Mutations in a nanobody designed against a bacterial gamma-glutamylcyclotransferase family protein

The target was a bacterial protein of the gamma-glutamylcyclotransferase family.

Target sequence: MSVIFMNFKLVLFMAKFERVFVYGSLRKGASNAHRMAKANFLCKAMVAGELYQVSWYPGLVLNGASPVIGEVYEVPRKLMDDLDAYEGSEYRRLRRMVTDSGGAQHEVWIYEFIADAKNLQKNPEWRLDGG

Starting nanobody, numbered sequentially along the chain: QVQLVESGGGSVQAGGSLRLSCAASGYTLSDLDVGWFRQAPGKEREGVAALDGKYNRTYYADSVKGRFTVSLDNAKNTVYLQMNSLKPEDTALYYCAAVKTSGKRPLRPSSYAYWGQGTQVTVSA

Co-folded model of the target and the binder:
């Protein structure tokens, strides 16, 4: 294994970034926005889905037609592990297209709510500012 | 494997102070969320205070705000609970707990994976 080959792998690892769409507690000004401090804000965007009031935080189910407003960030890959841990087992991340205000589409990760929603209230009035 | 050892419990008169300690082995506490919980006889275990070591955020139950302070001493790898202005209703078995991240519920017992054996705090009138 040559030093050049090992250095190439290190450079690829350090350059790896992900794009994440956030719609709840991680948004700018929200209670857990500090977790995004090392991420770069890219744009506001929207995705179709159904938003539920889980607790003090919302949960998005992507099988729905309601507009859900959020924010797209560029996130270092290492930070994704921390975000996965914060979101926990009620959520899983999926790749989806979201649309910014200019109509451009972005392929992003979204944390979809996957726990039981049968007793949760749909909350299409849940506000972008947290309420 | 995280192991937690509490100390500092005891008996005190109302209005007094105690400092509980939670020392961890096998892991650096600044990488963990640490919570203090208590259970009085006949009651369910409840969250008292918590510290997110990575982001240095603290959380307190309303019943203890302004009286209790949670802190981390990195050099000693120890989390403290300073309890001031103690009341008889603070009498309980106090537990330290830890987890990689408590997520969205830092004061909920179910958010925590590793638990100490507890230390008794008794506050007499």
């Amino acid at each position: 294994m040559s030093v050049i080959f090992m250095n190439f792998k290190l450079v690829l690892f350090m350059a790896k970034f992900e794009r994440v769409f956030v719609y709840g507690s991680l948004r700018k000004g929200a209670s857990n926005a500090h977790r995004m401090a090392k991420a770069n804000f890219l744009c506001k965007a929207m995705v179709a889905g159904e938003l539920y009031q889980v607790s003090w935080y919302p949960g998005l189910v992507l099988n729905g037609a309601s507009p859900v407003i959020g924010e797209v960030y560029e996130v270092p890959r290492k930070l994704m592990d921390d975000l996965d841990a914060y979101e926990g087992s009620e959520y899983r991340r999926l790749r989806r297209m979201v649309t910014d205000s200019g109509g451009a589409q972005h392929e992003v990760w979204i944390y979809e709510f996957i726990a039981d929603a049968k007793n949760l209230q749909k909350n299409p009035e849940w506000r972008l500012d947290g309420g | 494997q995280v192991q937690l050892v509490e100390s500092g419990g005891g008996s005190v008169q109302a209005g007094g102070s105690l400092r509980l300690s939670c020392a961890a082995s096998g892991y650096t506490l600044s990488d963990l969320d640490v919570g203090w919980f208590r259970q009085a006889p006949g009651k369910e275990r409840e969250g008292v205070a918590a510290l997110d070591g990575k982001y240095n955020r603290t959380y307190y139950a309303d019943s203890v705000k302004g009286r209790f302070t949670v802190s981390l001493d990195n050099a000693k790898n120890t989390v403290y609970l300073q309890m001031n202005s103690l009341k008889p209703e603070d009498t309980a078995l106090y537990y330290c707990a830890a987890v990689k991240t408590s997520g969205k519920r830092p004061l909920r017992p179910s958010s925590y994976a590793y638990w100490g054996q507890g230390t008794q705090v008794t506050v007499s009138a």

All structures and binding effects described here were computed and would need to be confirmed by experiment.

Once R57→V in CDR2 and R105→Y in CDR3 were introduced, the nanobody was predicted to bind more tightly. V57 still lay against target H34 but gave up the arginine's hydrogen bond. Y105 kept the hydrogen bond to target Y57, rested against that residue and also bonded to target S55, while binder K104 lost a hydrogen bond to target Y91. The added aromatic contact may have helped, although neither mutation was tested alone. This variant became the reference for the next mutations.

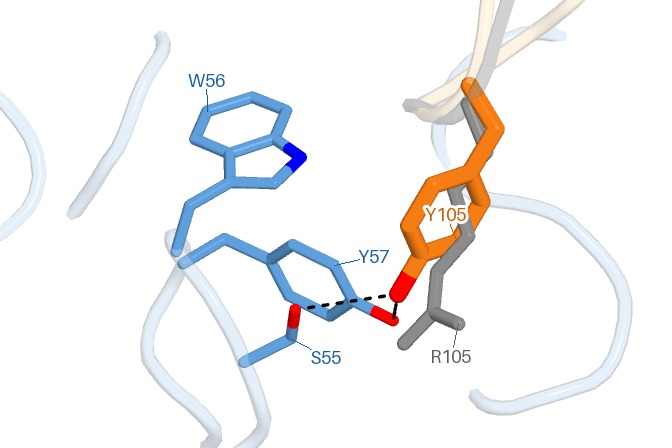
R105→Y beside target S55, W56 and Y57, with the old side chain in gray, the new one in orange and target residues in blue. Here and below, any dashes link polar atoms that lie close in one sampled model; the text follows the consensus of the predictions, so the two can differ.

The Y55→N, V57→L, Y105→R variant's predicted affinity fell sharply. In the reference, binder Y55 had covered H34 and R35 on a target helix, V57 had touched H34, and Y105 had engaged the target loop at S55 and Y57. The variant could not be placed reliably, so the loss of these aromatic contacts was only a possible cause.

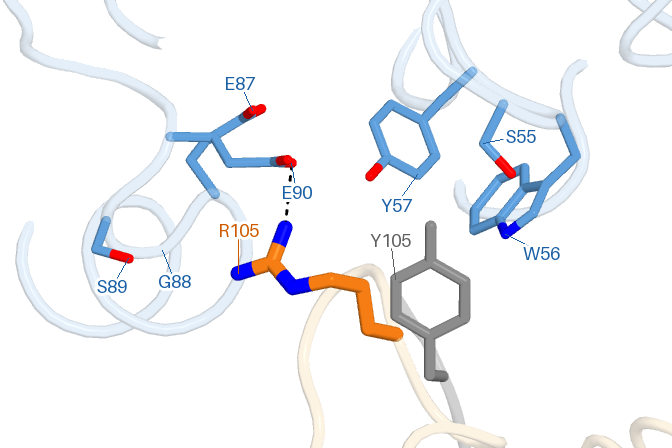
Y105→R with target S55 to Y57 and E87 to E90.

V57→S in CDR2, with G103→M and K104→F in CDR3, greatly weakened predicted binding. Besides V57's contact with target H34, this changed a lysine that lay among target W56, Y57 and Y86 and formed a salt bridge with E87. Phenylalanine cannot supply that charge, and methionine added bulk where glycine had only grazed target R35 and Y86. No dependable complex emerged to distinguish these effects.

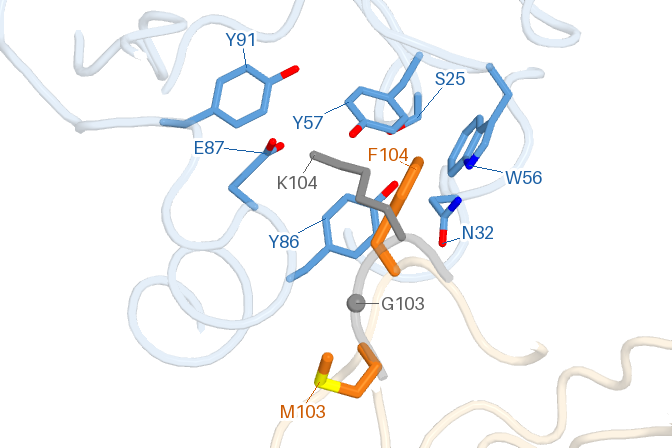
K104→F and G103→M laid onto the reference pose, near target W56, Y57, Y86, E87 and Y91.

With T101→D alone in CDR3, the nanobody became a tighter binder in the model. Threonine had rested against target A85, whereas aspartate formed a salt bridge with target R35, and the pose shifted. Binder D52 and K54 lost their salt bridges to target R35 and D82, respectively, and binder Y55 left R35. In exchange, binder Y59 hydrogen-bonded to target N32 and met W56, and K104 formed a backbone-to-backbone hydrogen bond with target Y86. Pairing R35 with CDR3 apparently allowed a better overall fit. D101 was carried forward.

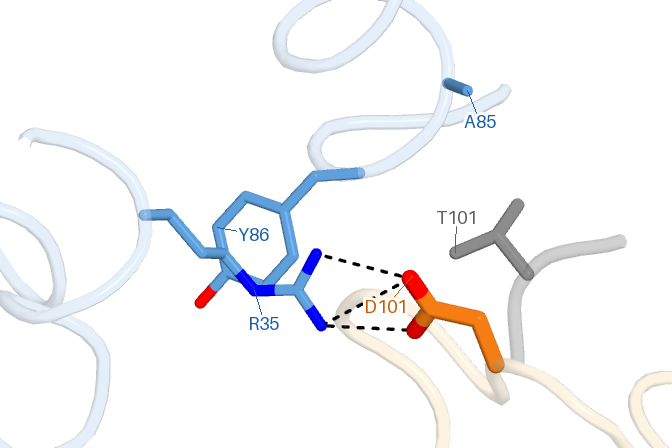
T101→D with target R35, A85 and Y86.

The G103→V, K104→R variant's computed affinity decreased steeply, and its position on the target was uncertain. K104 had been surrounded by target W56, Y57, Y86 and Y91 while pairing with E87. Arginine preserved the charge, but its broader tip may not have fitted there. Alternatively, valine may have prevented a backbone conformation available to glycine.

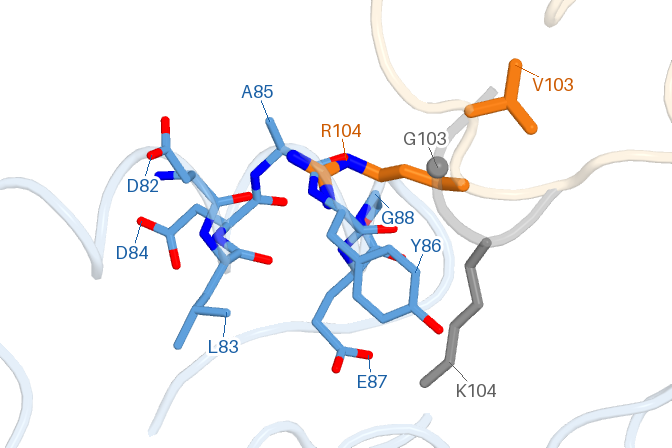
K104→R and G103→V laid onto the reference pose, with target D82 to G88.

A single CDR3 mutation, K104→W, weakened predicted binding severely and left no reliable binding mode. The aromatic surroundings evidently did not make this a site for a large ring. Lysine offered both a slender hydrocarbon chain for the target's rings and a positive tip for E87, and tryptophan offered neither.

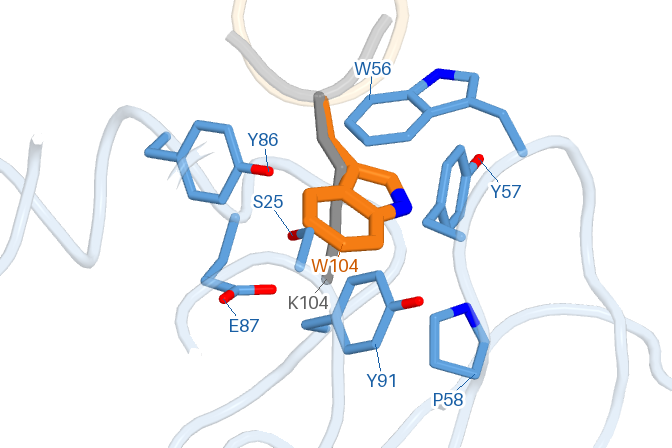
K104→W laid onto the reference pose, among target S25, W56, Y57, P58, Y86, E87 and Y91.

Once D52→L, G103→S and K104→R were introduced, the nanobody was predicted to bind far more weakly, with no well-defined placement. Binder D52 had only brushed target H34, and G103 had been similarly peripheral, making the extensively engaged K104 the likeliest source of the loss. Arginine was again accompanied by a change at 103, however, so its own effect remained unresolved.

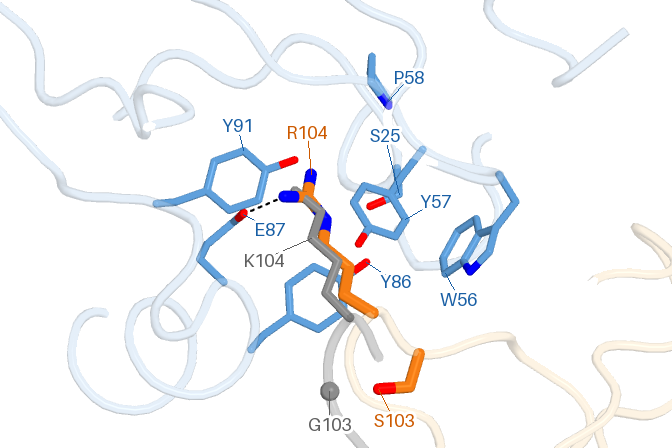
K104→R and G103→S near target W56, Y57, Y86, E87 and Y91.

The Y59→W, Y105→Q, R108→K variant's modelled affinity dropped markedly. In the reference, binder Y59 contacted target N32 and W56, Y105 lay along target Y57, E87, G88 and E90, and R108 hydrogen-bonded to target Y57 while pairing with E90. Tryptophan lacks tyrosine's hydroxyl, and lysine offers fewer hydrogen-bonding directions than arginine. Either might have mattered, but the complex was too uncertain to show which contacts survived.

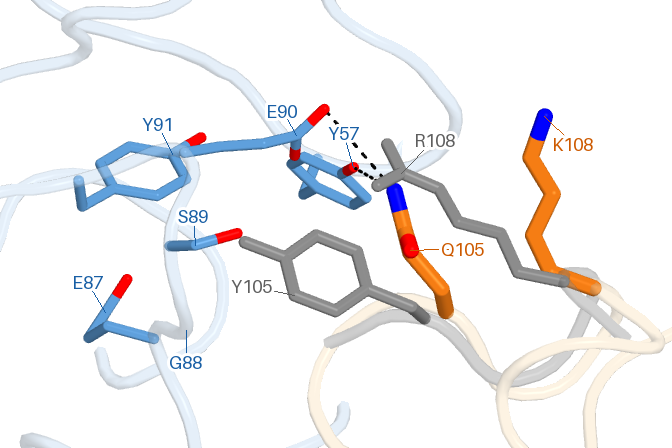
Y105→Q and R108→K with target Y57 and E87 to Y91.

The CDR3 mutations S102→A, P106→V and S110→E strengthened predicted binding. Valine leaned against target W56 as proline had, and positions 102 and 110 made no persistent target contact before or after. Binder Y105 gained a hydrogen bond to the backbone of target S89. These small differences did not clearly explain the gain, although replacing proline may have let the loop settle differently. All three mutations entered the reference.

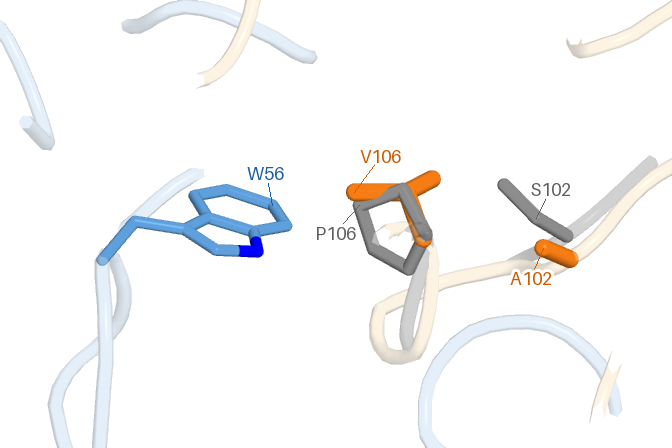
P106→V and S102→A, shown with target W56.

With V57→R, D101→E and Y105→R, the nanobody became a much weaker binder in the model. R57 bonded to target H34, whereas valine had by now been lying against S31. E101 kept the salt bridge to target R35, which binder D52 also regained. R105 touched target S89 and E90 but lacked tyrosine's broader contact. Meanwhile, K104 lost its packing with target W56, and R108 lost its bonds to target Y57 and E90. The gains on the helix apparently did not compensate for disturbing CDR3.

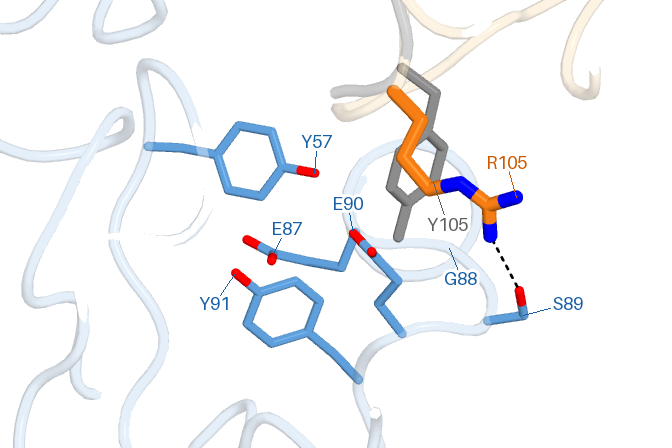
Y105→R with target Y57 and E87 to Y91.

The G103→M, K104→W, Y105→H variant's predicted affinity was much lower, and no trustworthy complex was obtained. The mutations replaced a lightly contacting glycine, the lysine paired with target E87, and the tyrosine bonded to the backbone of target E87, S89 and E90. K104→W had caused a large loss alone and could account for this one, so little was learned about the other two.

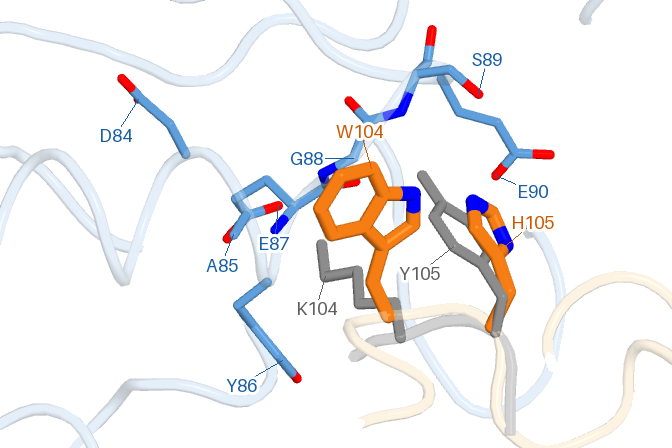
K104→W and Y105→H laid onto the reference pose, with target D84 to E90.

D52→N in CDR2, with Y105→G and L107→F in CDR3, strengthened predicted binding. N52 lost a marginal contact with target H34, and G105 retained none of the tyrosine's steady contacts. F107 lay against target W56, as leucine had. R108 gained packing with target E90, while K104 lost a backbone hydrogen bond to W56. The many contacts of Y105 were therefore dispensable in this combination. Phenylalanine may have suited the tryptophan ring better, or glycine may have relaxed the loop. The variant became the reference.

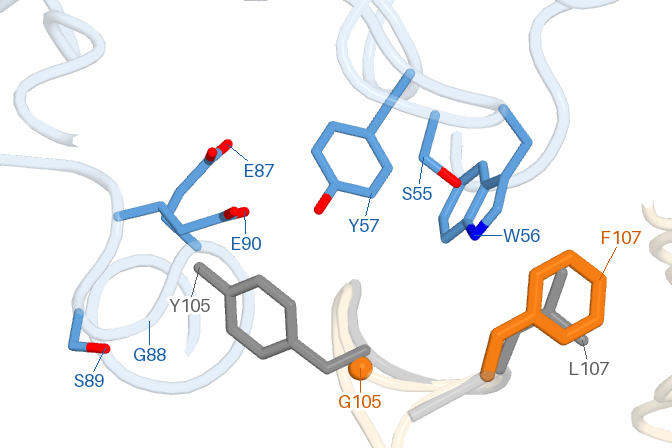
Y105→G and L107→F with target S55 to Y57 and E87 to E90.

Once V57→Y was introduced in CDR2, the nanobody was predicted to bind far less tightly. Tyrosine still contacted target S31, and binder Y59 now did too. However, K104 lost its backbone bond with target Y86, and R108 lost its packing with target E90. The larger side chain may have nudged the nanobody enough to loosen CDR3.

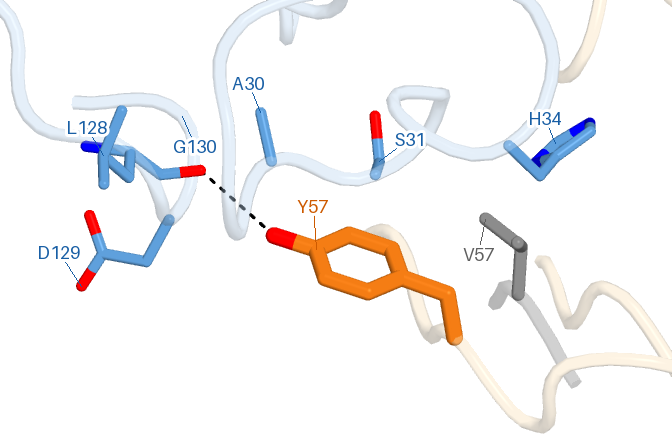
V57→Y with target A30, S31, H34 and L128 to G130.

The D101→T, V106→G, F107→L variant's computed affinity decreased substantially, and its placement was unreliable. The mutations removed the charge paired with target R35 and reduced both side chains at 106 and 107 that lay against target W56. Threonine and leucine had each been tolerated in earlier references, so the loss may have reflected G106 or the combination.

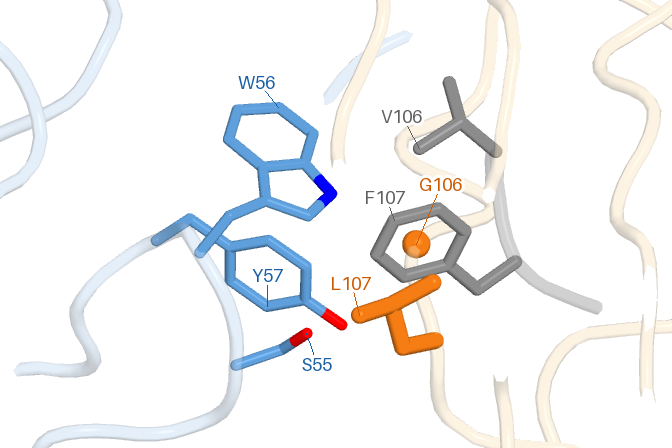
F107→L and V106→G with target S55, W56 and Y57.

V57→T in CDR2, with R108→Q in CDR3, weakened predicted binding considerably. Threonine, similar in size to valine but more polar, made only a faint contact with target S31. Neutral glutamine held no steady contact, forfeiting arginine's hydrogen bond to target Y57 and salt bridge with E90. That loss seemed the likelier cause, although it was not isolated.

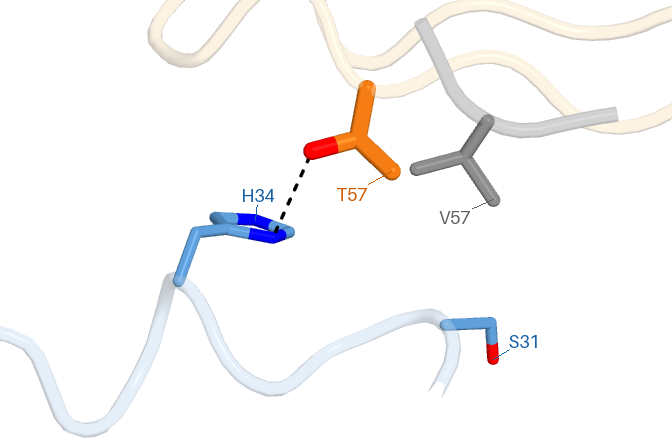
V57→T with target S31 and H34.

With K104→I, the nanobody became a far weaker binder in the model. Isoleucine still lay against target W56, Y57, Y86, E87 and Y91, kept the backbone bond with Y86 and gained one to W56. It lacked the salt bridge with E87 and the hydrogen bond to Y91. Hydrophobic contact thus appeared insufficient at this site without lysine's charged tip.

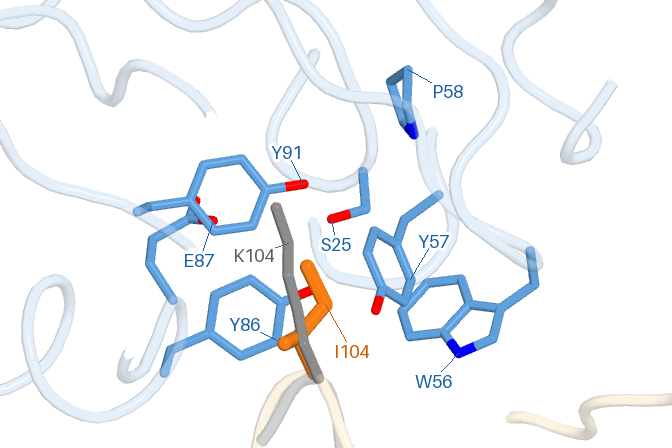
K104→I among target S25, W56, Y57, P58, Y86, E87 and Y91.

The best design overall was the reference established by D52→N, Y105→G and L107→F. It also retained R57→V, T101→D, S102→A, P106→V and S110→E. Its interface was modelled with confidence, and it was predicted to bind far better than the starting nanobody.

Final sequence: QVQLVESGGGSVQAGGSLRLSCAASGYTLSDLDVGWFRQAPGKEREGVAALNGKYNVTYYADSVKGRFTVSLDNAKNTVYLQMNSLKPEDTALYYCAAVKDAGKGVFRPESYAYWGQGTQVTVSA

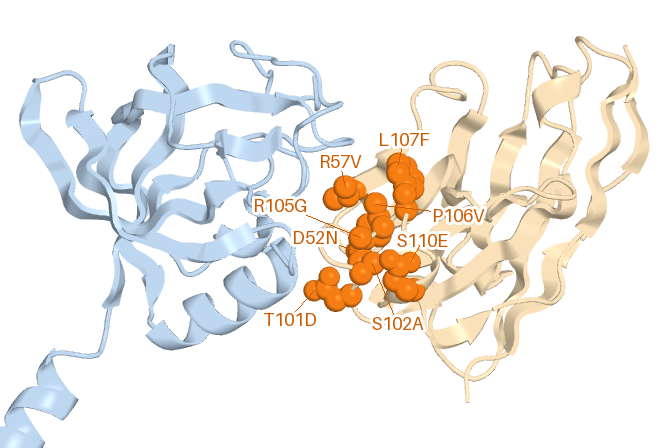
The final complex, with the target in pale blue, the binder in pale orange and side chains that differ from the start as orange spheres.

The predictions favored a CDR3 that matched the target's charges while covering its aromatic residues. The clearest preferences were lysine at binder position 104, reaching among target W56, Y57, Y86 and Y91 to pair with E87, and aspartate at 101, paired with target R35. With less direct evidence, they favored arginine at 108 for target Y57 and E90, and hydrophobic V106 and F107 against W56. In CDR2, the favored arrangement placed Y55 against target H34, a compact nonpolar valine at 57 against S31, and Y59 at N32 and W56. Binder position 105 needed no side chain in the final combination.

The predictions disfavored uncharged replacements for K104 and tyrosine at 57. Every variant that altered G103 or R108, or put arginine at 104, also fared poorly, though always alongside other mutations. Extra contacts elsewhere did not improve predicted binding when the interactions of K104 and R108 were disturbed.